# Substitutions in an antibody Fv directed at a *Breoghania* monooxygenase family protein

The target is an antibiotic biosynthesis monooxygenase family protein from *Breoghania* sp., modelled with this sequence: MSNLFSIVEITIKPQQRGAYLDPLRELLRKGATSGAFLSQKIHINPRKPSTVVVTLRWTSEEAMRAFQNSDLIHDFLNETAGCLAGPSIYKTFTIESEQTLL

The starting binder is an antibody Fv with these variable domains: VH: QVQLVQSGAEVKKPGASVKVSCKASGYTFTRLFIHWVRQAPGQGLEWIGEFFVGSGVTNYNEKFKSKATMTVDTSTNTAYMELSSLRSEDTAVYYCASWELTLFYHTDEYWGQGTLVTVSS VL: DIQMTQSPSSLSASVGDRVTITCSASSSIEAVYWYQQKPGKAPKLLIYDTSTLQSGVPSRFSGSGSGTDYTFTISSLQPEDIATYYCQQAYDDPSTFGQGTKVEIK

Here is the predicted structure of the unmutated complex.
Amino acid sequence: MSNLFSIVEITIKPQQRGAYLDPLRELLRKGATSGAFLSQKIHINPRKPSTVVVTLRWTSEEAMRAFQNSDLIHDFLNETAGCLAGPSIYKTFTIESEQTLL
Amino acid sequence: QVQLVQSGAEVKKPGASVKVSCKASGYTFTRLFIHWVRQAPGQGLEWIGEFFVGSGVTNYNEKFKSKATMTVDTSTNTAYMELSSLRSEDTAVYYCASWELTLFYHTDEYWGQGTLVTVSS
Amino acid sequence: DIQMTQSPSSLSASVGDRVTITCSASSSIEAVYWYQQKPGKAPKLLIYDTSTLQSGVPSRFSGSGSGTDYTFTISSLQPEDIATYYCQQAYDDPSTFGQGTKVEIK
């Protein structure tokens, strides 16, 4: 079980959020089907319509690299380029501790 | 090492056209957004438009839609902007700038050195 | 089109001074970019998305703001900071720049 965790902050044109989210959901569905992620979440901020954040816990470093280099990513970027207002911010961490509370 | 290298200065007469080049290196060219910006002598910056290489998606400032045409040549990793029907008001330095579209690593924005286009009779 | 208005148009300050430049949008926007342009050179992006520094940009540069009002600060002016500074909005088409603020040393 990998402890690799990534945050992607995506900056979009505010009127394009719906058009961006549909392809994004499909990309993440395909990644999950291929075994890329242990978890994936899409986050929005109602006060910042231009911001979409994706958080990913990777199955492994190998699975992460395979997904990142896939034709799925290239196709997604080409499909969604018109929605973007600027560069994304990408950060990767090692999960140091985690507790699930019930 | 990311670089944008632009073509040299041009002197043109009114009514002519000019094609400015912007050669990219240190990038995956098909992932680039290319922006074109101009600066008339002693003036501020004016955005002309943007071009995404991978899909060909373009977005022009309406002011420049009949003046500027953005194209790319992926075999030489070069972006072009052609300016038509040049007038003296088009005298400016023309810049290309780029950033790499990705989800999975940090990217910065880089600028070419600029191309002076002078339009005079 | 969203008009971006910078204030002041020019300023002179001493080395070590705190310098503040403001940028006002004609309508609400989500973020600005800040550029430095030295004479005869291309603009250089310093601050992305209001407050995020581009790689290699010194920490004396900072940005803040929201809505229509944005601020760029140099906490301790250095001789190499002599330049014209521009704000930009890229969220509403067409992208537009402020008119620039020339910063000089006294």

The site spans a helical face of the target (including Phe67, Ile73, Phe76, Leu77 and Ala81), strand residues around Ile10 and Tyr90, and the loops carrying Lys13, Ser50 and Pro87. The heavy chain covers the largely hydrophobic helical face, while the light chain lies mainly over the loops. Numbering is sequential along each chain and follows no antibody scheme.

Structures and binding effects alike are computed rather than measured. Each mutant is made from the running best, initially the starting design, and compared with it.

## 1. Light-chain Y48F

Light-chain Tyr48, a framework residue, rests against target Ile89. Y48F appears to have essentially no effect on predicted binding and is not kept. Phenylalanine preserves the contact, suggesting that the ring suffices without its hydroxyl. Elsewhere, light-chain Glu30 loses its hydrogen bond to the backbone of target Ser50 at no evident cost.

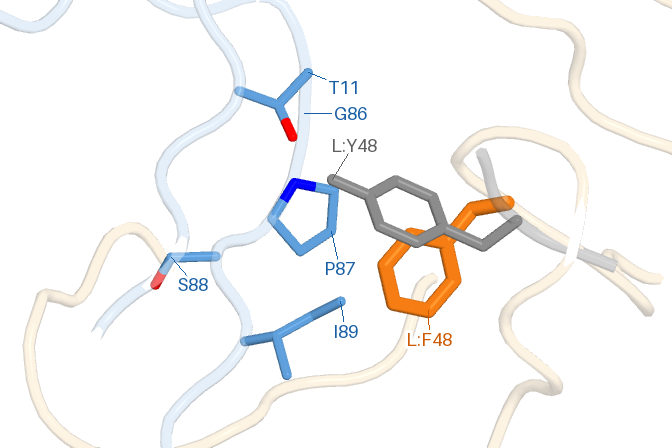
Light-chain Y48F near target Pro87 and Ile89, with the old side chain in gray, the new one in orange and target residues in blue. Here and below, any dashes link polar atoms that lie close in one sampled model; a bond that most other predictions lack is treated as absent in the text.

## 2. Heavy-chain S55G + light-chain Y91W

Heavy-chain Ser55 in CDR-H2 touches target Asn78, and light-chain Tyr91 in CDR-L3 lies against target Thr11, Ser50 and Ala85. The pair is predicted to be strongly unfavorable and is discarded. The mutant cannot be placed reliably on the target, so its contacts offer no explanation. Glycine may loosen its loop or tryptophan may crowd the interface, but their effects cannot be separated.

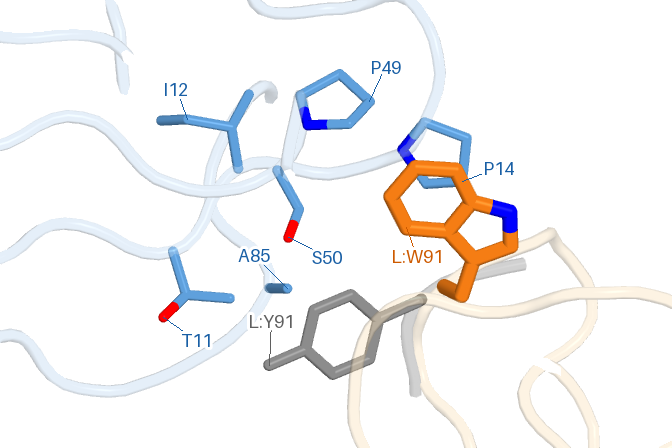
Light-chain Y91W with target Thr11, Pro14, Ser50 and Ala85.

## 3. Light-chain Y33E

Light-chain Tyr33 in CDR-L1 only grazes target Ala85, Gly86 and Pro87. The Y33E mutant's predicted affinity stays about level with the running best, which is retained. Glutamate finds no lasting contact, while light-chain Tyr91 gains target Pro14 and heavy-chain Leu103 loses target Val8. The original ring probably contributes little to the interface.

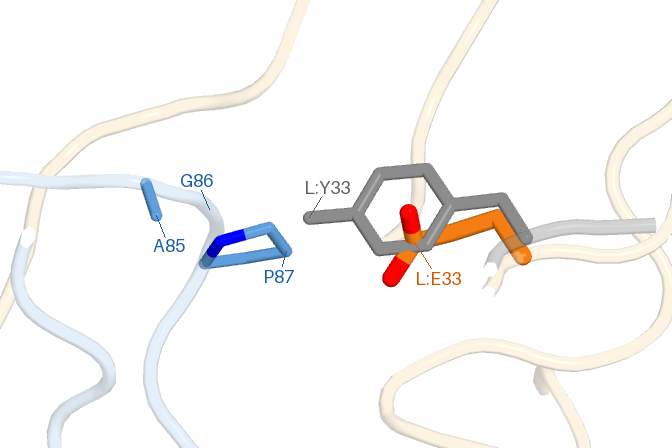
Light-chain Y33E with target Ala85, Gly86 and Pro87.

## 4. Heavy-chain H106W

Heavy-chain His106 in CDR-H3 makes marginal contact with target Tyr90. Carrying H106W, the Fv is expected to bind far less readily, and the substitution is dropped. No dependable bound arrangement emerges. The fused rings of tryptophan may fit poorly here or disturb the loop, although there are no contacts to confirm this.

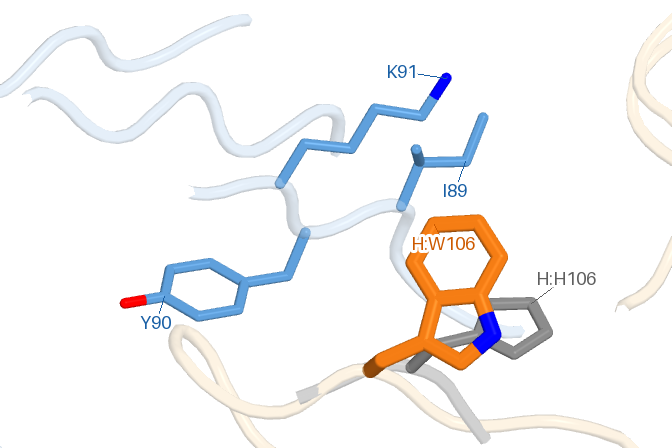
Heavy-chain H106W with target Ile89, Tyr90 and Lys91.

## 5. Heavy-chain V57Y

Heavy-chain Val57 in CDR-H2 scarcely reaches target Gly82. The V57Y mutant is modelled as a better binder than the running best and replaces it. Tyrosine settles against target Gly82 and forms a hydrogen bond with target Lys13. The gain probably comes from reach: a flat ring can lie close to the backbone that glycine leaves exposed while presenting its hydroxyl to the lysine.

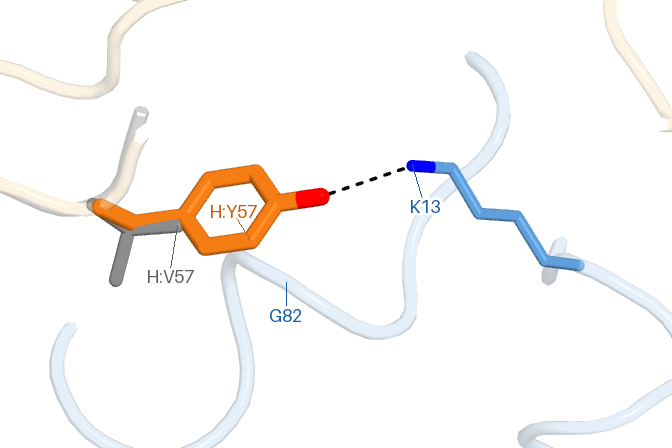
Heavy-chain V57Y with target Lys13 and Gly82.

## 6. Light-chain D92Y

Light-chain Asp92 in CDR-L3 has no persistent contact with the target. D92Y appears to improve predicted binding and is carried forward. The new ring lies against target Pro14, which light-chain Glu30 now also touches while losing its hydrogen bond to the backbone of target Ser50. Aromatic faces pair well with proline rings, so the added nonpolar contact is a likely source of the gain.

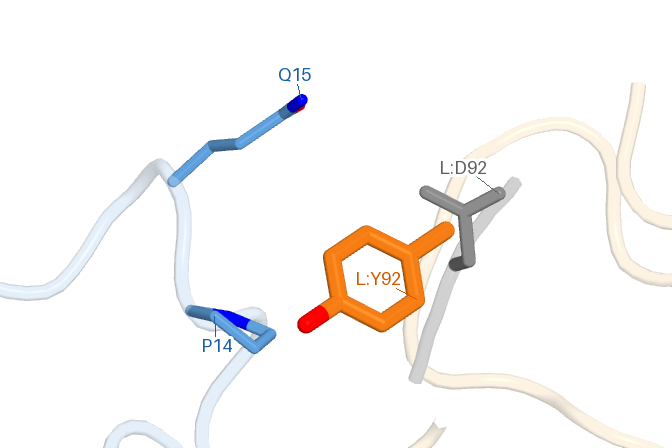
Light-chain D92Y with target Pro14 and Gln15.

## 7. Heavy-chain T102S

Heavy-chain Thr102 in CDR-H3 makes a backbone hydrogen bond to target Ser88. The computed effect of T102S is negligible, and threonine stays. Serine makes the same bond, as suits an interaction that does not involve the deleted methyl group.

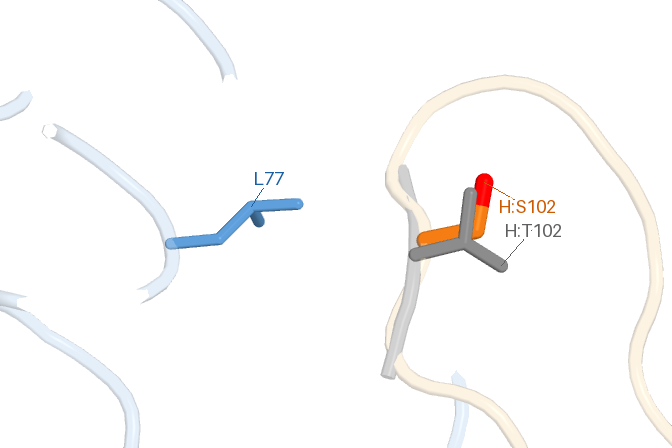
Heavy-chain T102S with target Leu77.

## 8. Heavy-chain H106L + light-chain Y91V

In the running best, heavy-chain His106 brushes target Ser88, and light-chain Tyr91 contacts target Thr11, Ser50 and Ala85. The double mutant's predicted affinity stays roughly level, so neither substitution is kept. Leucine meets target Ile89, and valine touches target Pro14 in place of the tyrosine's partners. Light-chain Glu30 leaves target Pro14 but regains target Lys48 and the hydrogen bond to the Ser50 backbone. Gains and losses may cancel, or both substitutions may be individually mild.

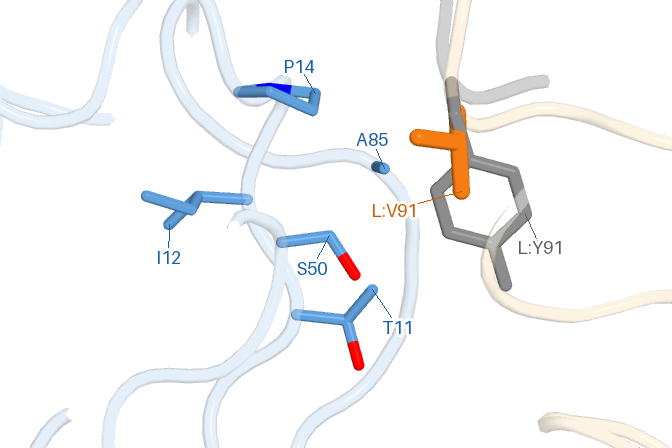
Light-chain Y91V with target Thr11, Pro14, Ser50 and Ala85.

## 9. Heavy-chain Y105F

Heavy-chain Tyr105 in CDR-H3 only skims target Ser88 and Tyr90. With Y105F, the Fv is expected to bind much as before, and the running best stands. Phenylalanine is equally peripheral, which suggests that the hydroxyl has little role in recognition.

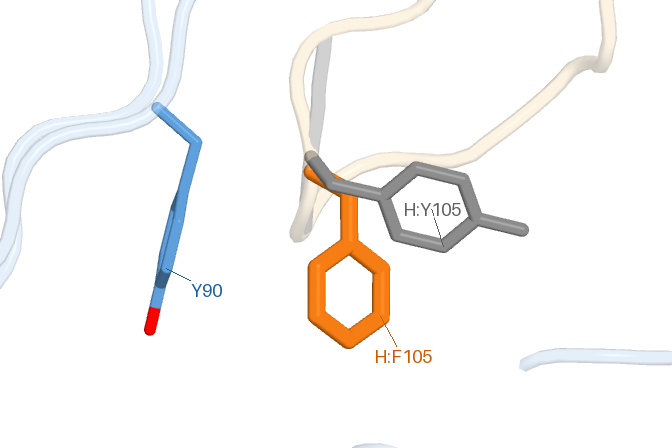
Heavy-chain Y105F with target Tyr90.

## 10. Heavy-chain L101Y

Heavy-chain Leu101 in CDR-H3 occupies a hydrophobic patch formed by target Leu77, Ala81 and Leu84. The L101Y mutant is modelled as about as good a binder as the running best and is not adopted. Tyrosine covers the same patch and adds a hydrogen bond to target Thr80, while heavy-chain Phe33 regains target Leu84. The patch seems to accept a ring, but the new bond may only repay the cost of taking the hydroxyl out of water.

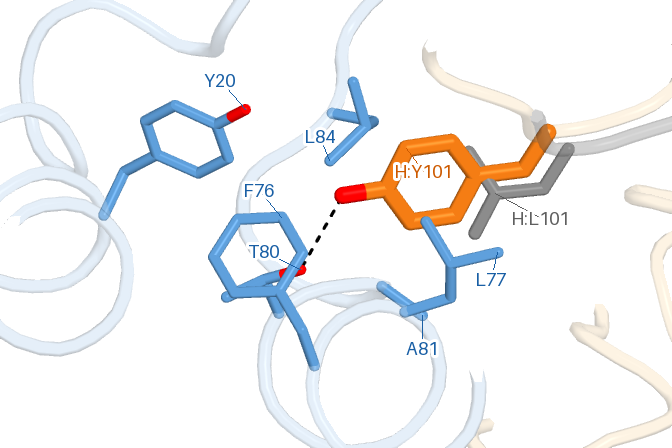
Heavy-chain L101Y with target Leu77, Thr80, Ala81 and Leu84.

## 11. Heavy-chain F52Y

Heavy-chain Phe52 in CDR-H2 lies over target Asn78 and Ala81. F52Y appears to leave predicted binding essentially unchanged, and phenylalanine remains. Tyrosine keeps these contacts and adds a hydrogen bond to target Asn78. That bond plausibly just replaces one with water, leaving the ring as the useful part.

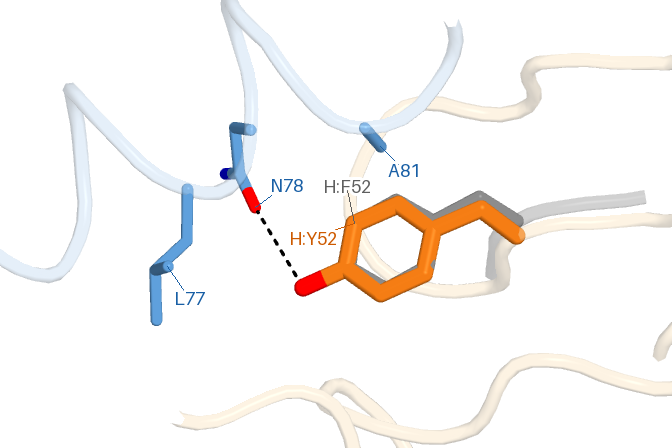
Heavy-chain F52Y with target Leu77, Asn78 and Ala81.

## 12. Heavy-chain H106Y + T107S

In CDR-H3, heavy-chain His106 and Thr107 make glancing contacts with target Ser88 and Pro87, respectively. H106Y + T107S is predicted to be favorable, and this mutant becomes the running best. Tyrosine rests on target Pro87, which serine still only grazes. Light-chain Asp93 closes against target Lys13, and heavy-chain Thr102 loses its backbone hydrogen bond to target Ser88. Another pairing of an aromatic ring with proline could explain the gain, but serine may also help the loop adjust, and neither substitution is tested alone.

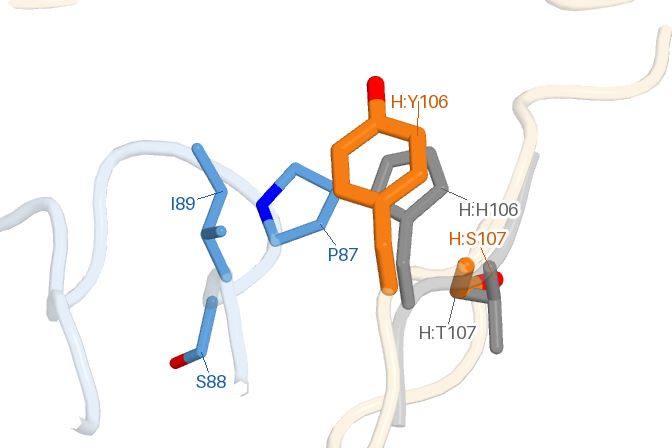
Heavy-chain H106Y + T107S with target Pro87, Ser88 and Ile89.

## 13. Heavy-chain Y57F + L103Y

Heavy-chain Tyr57 covers target Gly82 and hydrogen-bonds to target Lys13, while heavy-chain Leu103 in CDR-H3 sits among target Val8, Ile10 and Phe76. The mutant's predicted affinity sinks below the running best, and it is rejected. Phenylalanine keeps the glycine contact but cannot bond to the lysine. The new tyrosine retains leucine's partners, adds target Leu77 and Ser88, and hydrogen-bonds to target Tyr20. The lost lysine bond, the burial of a larger and more polar side chain, or both may outweigh these additions.

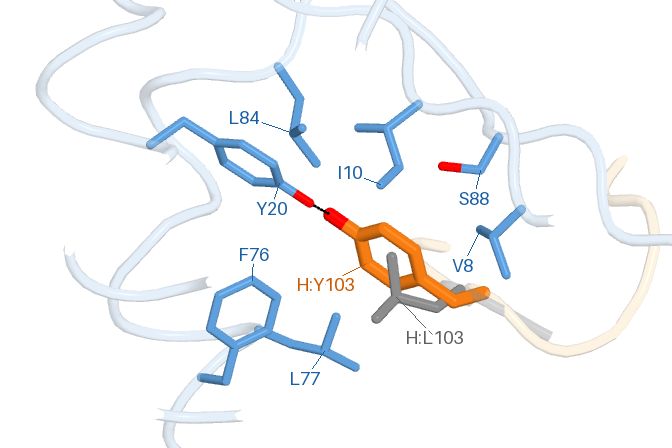
Heavy-chain L103Y with target Val8, Ile10, Tyr20 and Phe76.

## 14. Light-chain Y92D

Light-chain Tyr92 lies against target Pro14, and Y92D restores the starting residue. The reversion appears to impair predicted binding, so tyrosine stays. Aspartate hardly reaches the proline. Heavy-chain Tyr106 also comes away from target Pro87 and light-chain Asp93 loses its close packing with target Lys13, although heavy-chain Thr102 recovers its bond to target Ser88. Together with mutant 6, this suggests that the ring contributes directly and may steady contacts elsewhere.

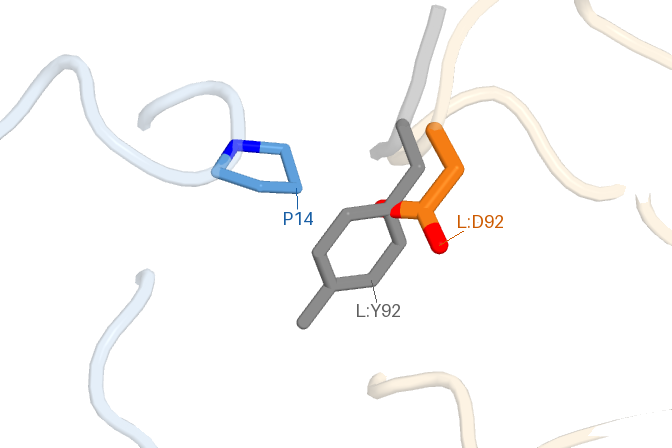
Light-chain Y92D with target Pro14.

## 15. Light-chain A90T

Light-chain Ala90 in CDR-L3 is in slight contact with target Ala85. The A90T mutant is modelled as binding about as well as the running best and is not kept. Threonine forms a hydrogen bond to the backbone of target Ala85, but the cost of shedding water may again offset the benefit.

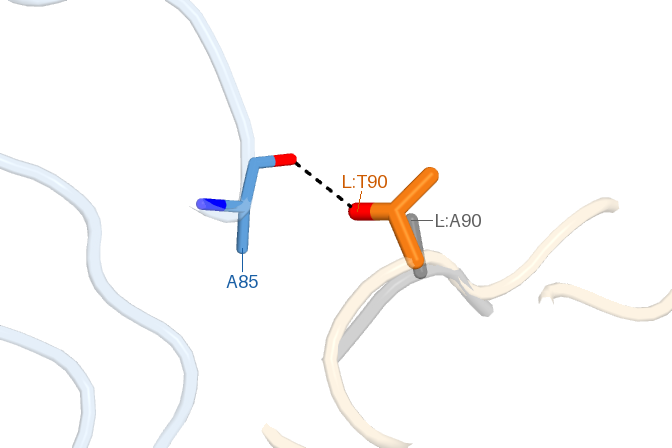
Light-chain A90T with target Ala85.

## 16. Heavy-chain W99T + light-chain E30W

Heavy-chain Trp99 in CDR-H3 covers target Leu84, Gly86 and Pro87. Light-chain Glu30 in CDR-L1 touches target Pro14, Lys48, Pro49 and Ser50, with a hydrogen bond to the serine. With both substitutions, the Fv is expected to bind far less readily, and the mutant is discarded.

Threonine has no stable contact, while the new tryptophan keeps glutamate's neighbours and adds target Arg47 but lacks the hydrogen bond. Elsewhere, heavy-chain Arg31 and Phe104 gain target His74 and Val8, respectively, and light-chain Asp93 loses its packing with target Lys13. Uncovering the target's Pro87 loop is a plausible cause, though the light-chain substitution may share responsibility.

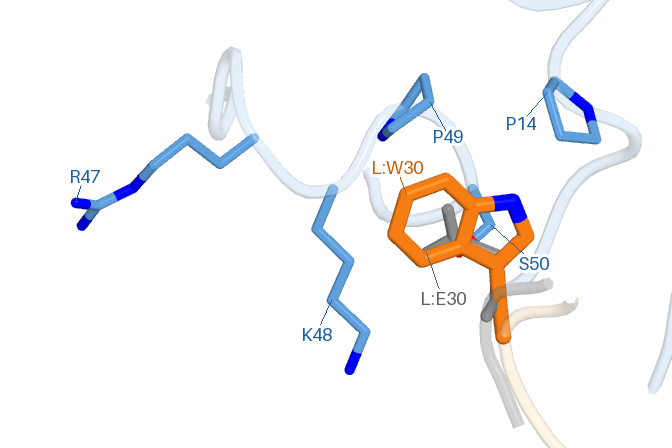
Light-chain E30W with target Pro14, Arg47, Lys48, Pro49 and Ser50.

## 17. Heavy-chain N59S + F104L

Heavy-chain Asn59 in CDR-H2 lightly touches target Lys13, and heavy-chain Phe104 in CDR-H3 nestles among target Phe67, Gln68, Ile73 and Tyr90. The pair is computed to be strongly unfavorable and is dropped.

Serine makes no lasting contact. Leucine loses target Ile73 but gains target Trp58 and a backbone hydrogen bond to target Tyr90. The packing of heavy-chain Tyr106 with target Pro87 and of light-chain Asp93 with target Lys13 also disappears. Leucine may fill this partly aromatic pocket less well and shift the loop, but an effect of N59S cannot be excluded.

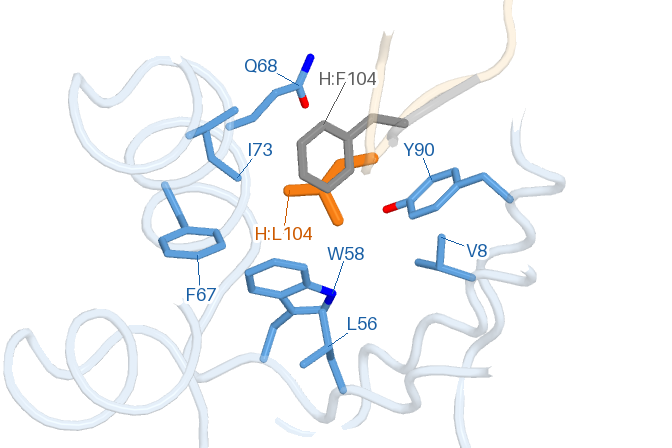
Heavy-chain F104L with target Trp58, Phe67, Gln68, Ile73 and Tyr90.

## The resulting design and the target's preferences

The overall best is mutant 12, which carries heavy-chain V57Y + H106Y + T107S and light-chain D92Y. Its interface is modelled with confidence, and it is predicted to bind far better than the starting Fv.

Its sequence is: VH: QVQLVQSGAEVKKPGASVKVSCKASGYTFTRLFIHWVRQAPGQGLEWIGEFFVGSGYTNYNEKFKSKATMTVDTSTNTAYMELSSLRSEDTAVYYCASWELTLFYYSDEYWGQGTLVTVSS VL: DIQMTQSPSSLSASVGDRVTITCSASSSIEAVYWYQQKPGKAPKLLIYDTSTLQSGVPSRFSGSGSGTDYTFTISSLQPEDIATYYCQQAYYDPSTFGQGTKVEIK

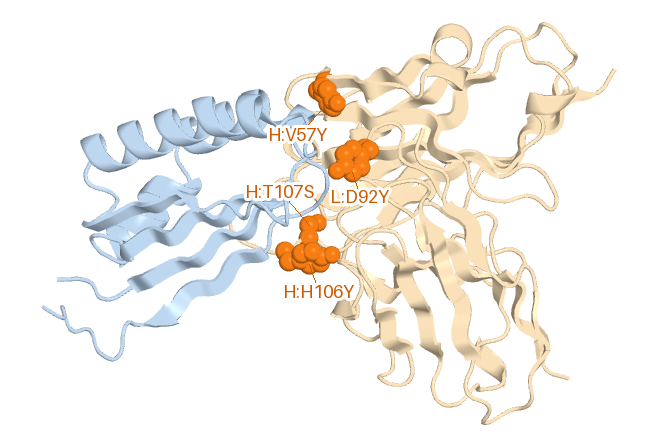
The whole final complex, with the target in pale blue, the binder in pale orange and the side chains that differ from the start as orange spheres.

The predictions favor a hydrophobic CDR-H3 core, with heavy-chain Trp99 over the target's Pro87 loop, heavy-chain Leu101 (or tyrosine) against target Leu77, heavy-chain Leu103 beside target Ile10 and Phe76, and heavy-chain Phe104 against target Phe67 and Tyr90. The case for keeping heavy-chain positions 99, 103 and 104 unchanged rests on their contacts and on paired substitutions only.

Around this core, they favor tyrosines that reach the target's glycine and proline surfaces: heavy-chain Tyr57 on Gly82, light-chain Tyr92 on Pro14 and, in combination with T107S, heavy-chain Tyr106 on Pro87. The best design also retains salt bridges from heavy-chain Glu50 and light-chain Asp93 to target Lys13, neither tested directly, and a hydrogen bond from light-chain Glu30 to target Ser50.

The predictions argue against tryptophan at heavy-chain position 106 and, less certainly, at light-chain positions 30 and 91, and against shrinking the core aromatics. Extra hydrogen bonds from heavy-chain positions 52 and 101 or light-chain position 90 bring no clear predicted benefit. What the predictions favor most is an intact core, with new ring contacts where the original side chains fall short of the target.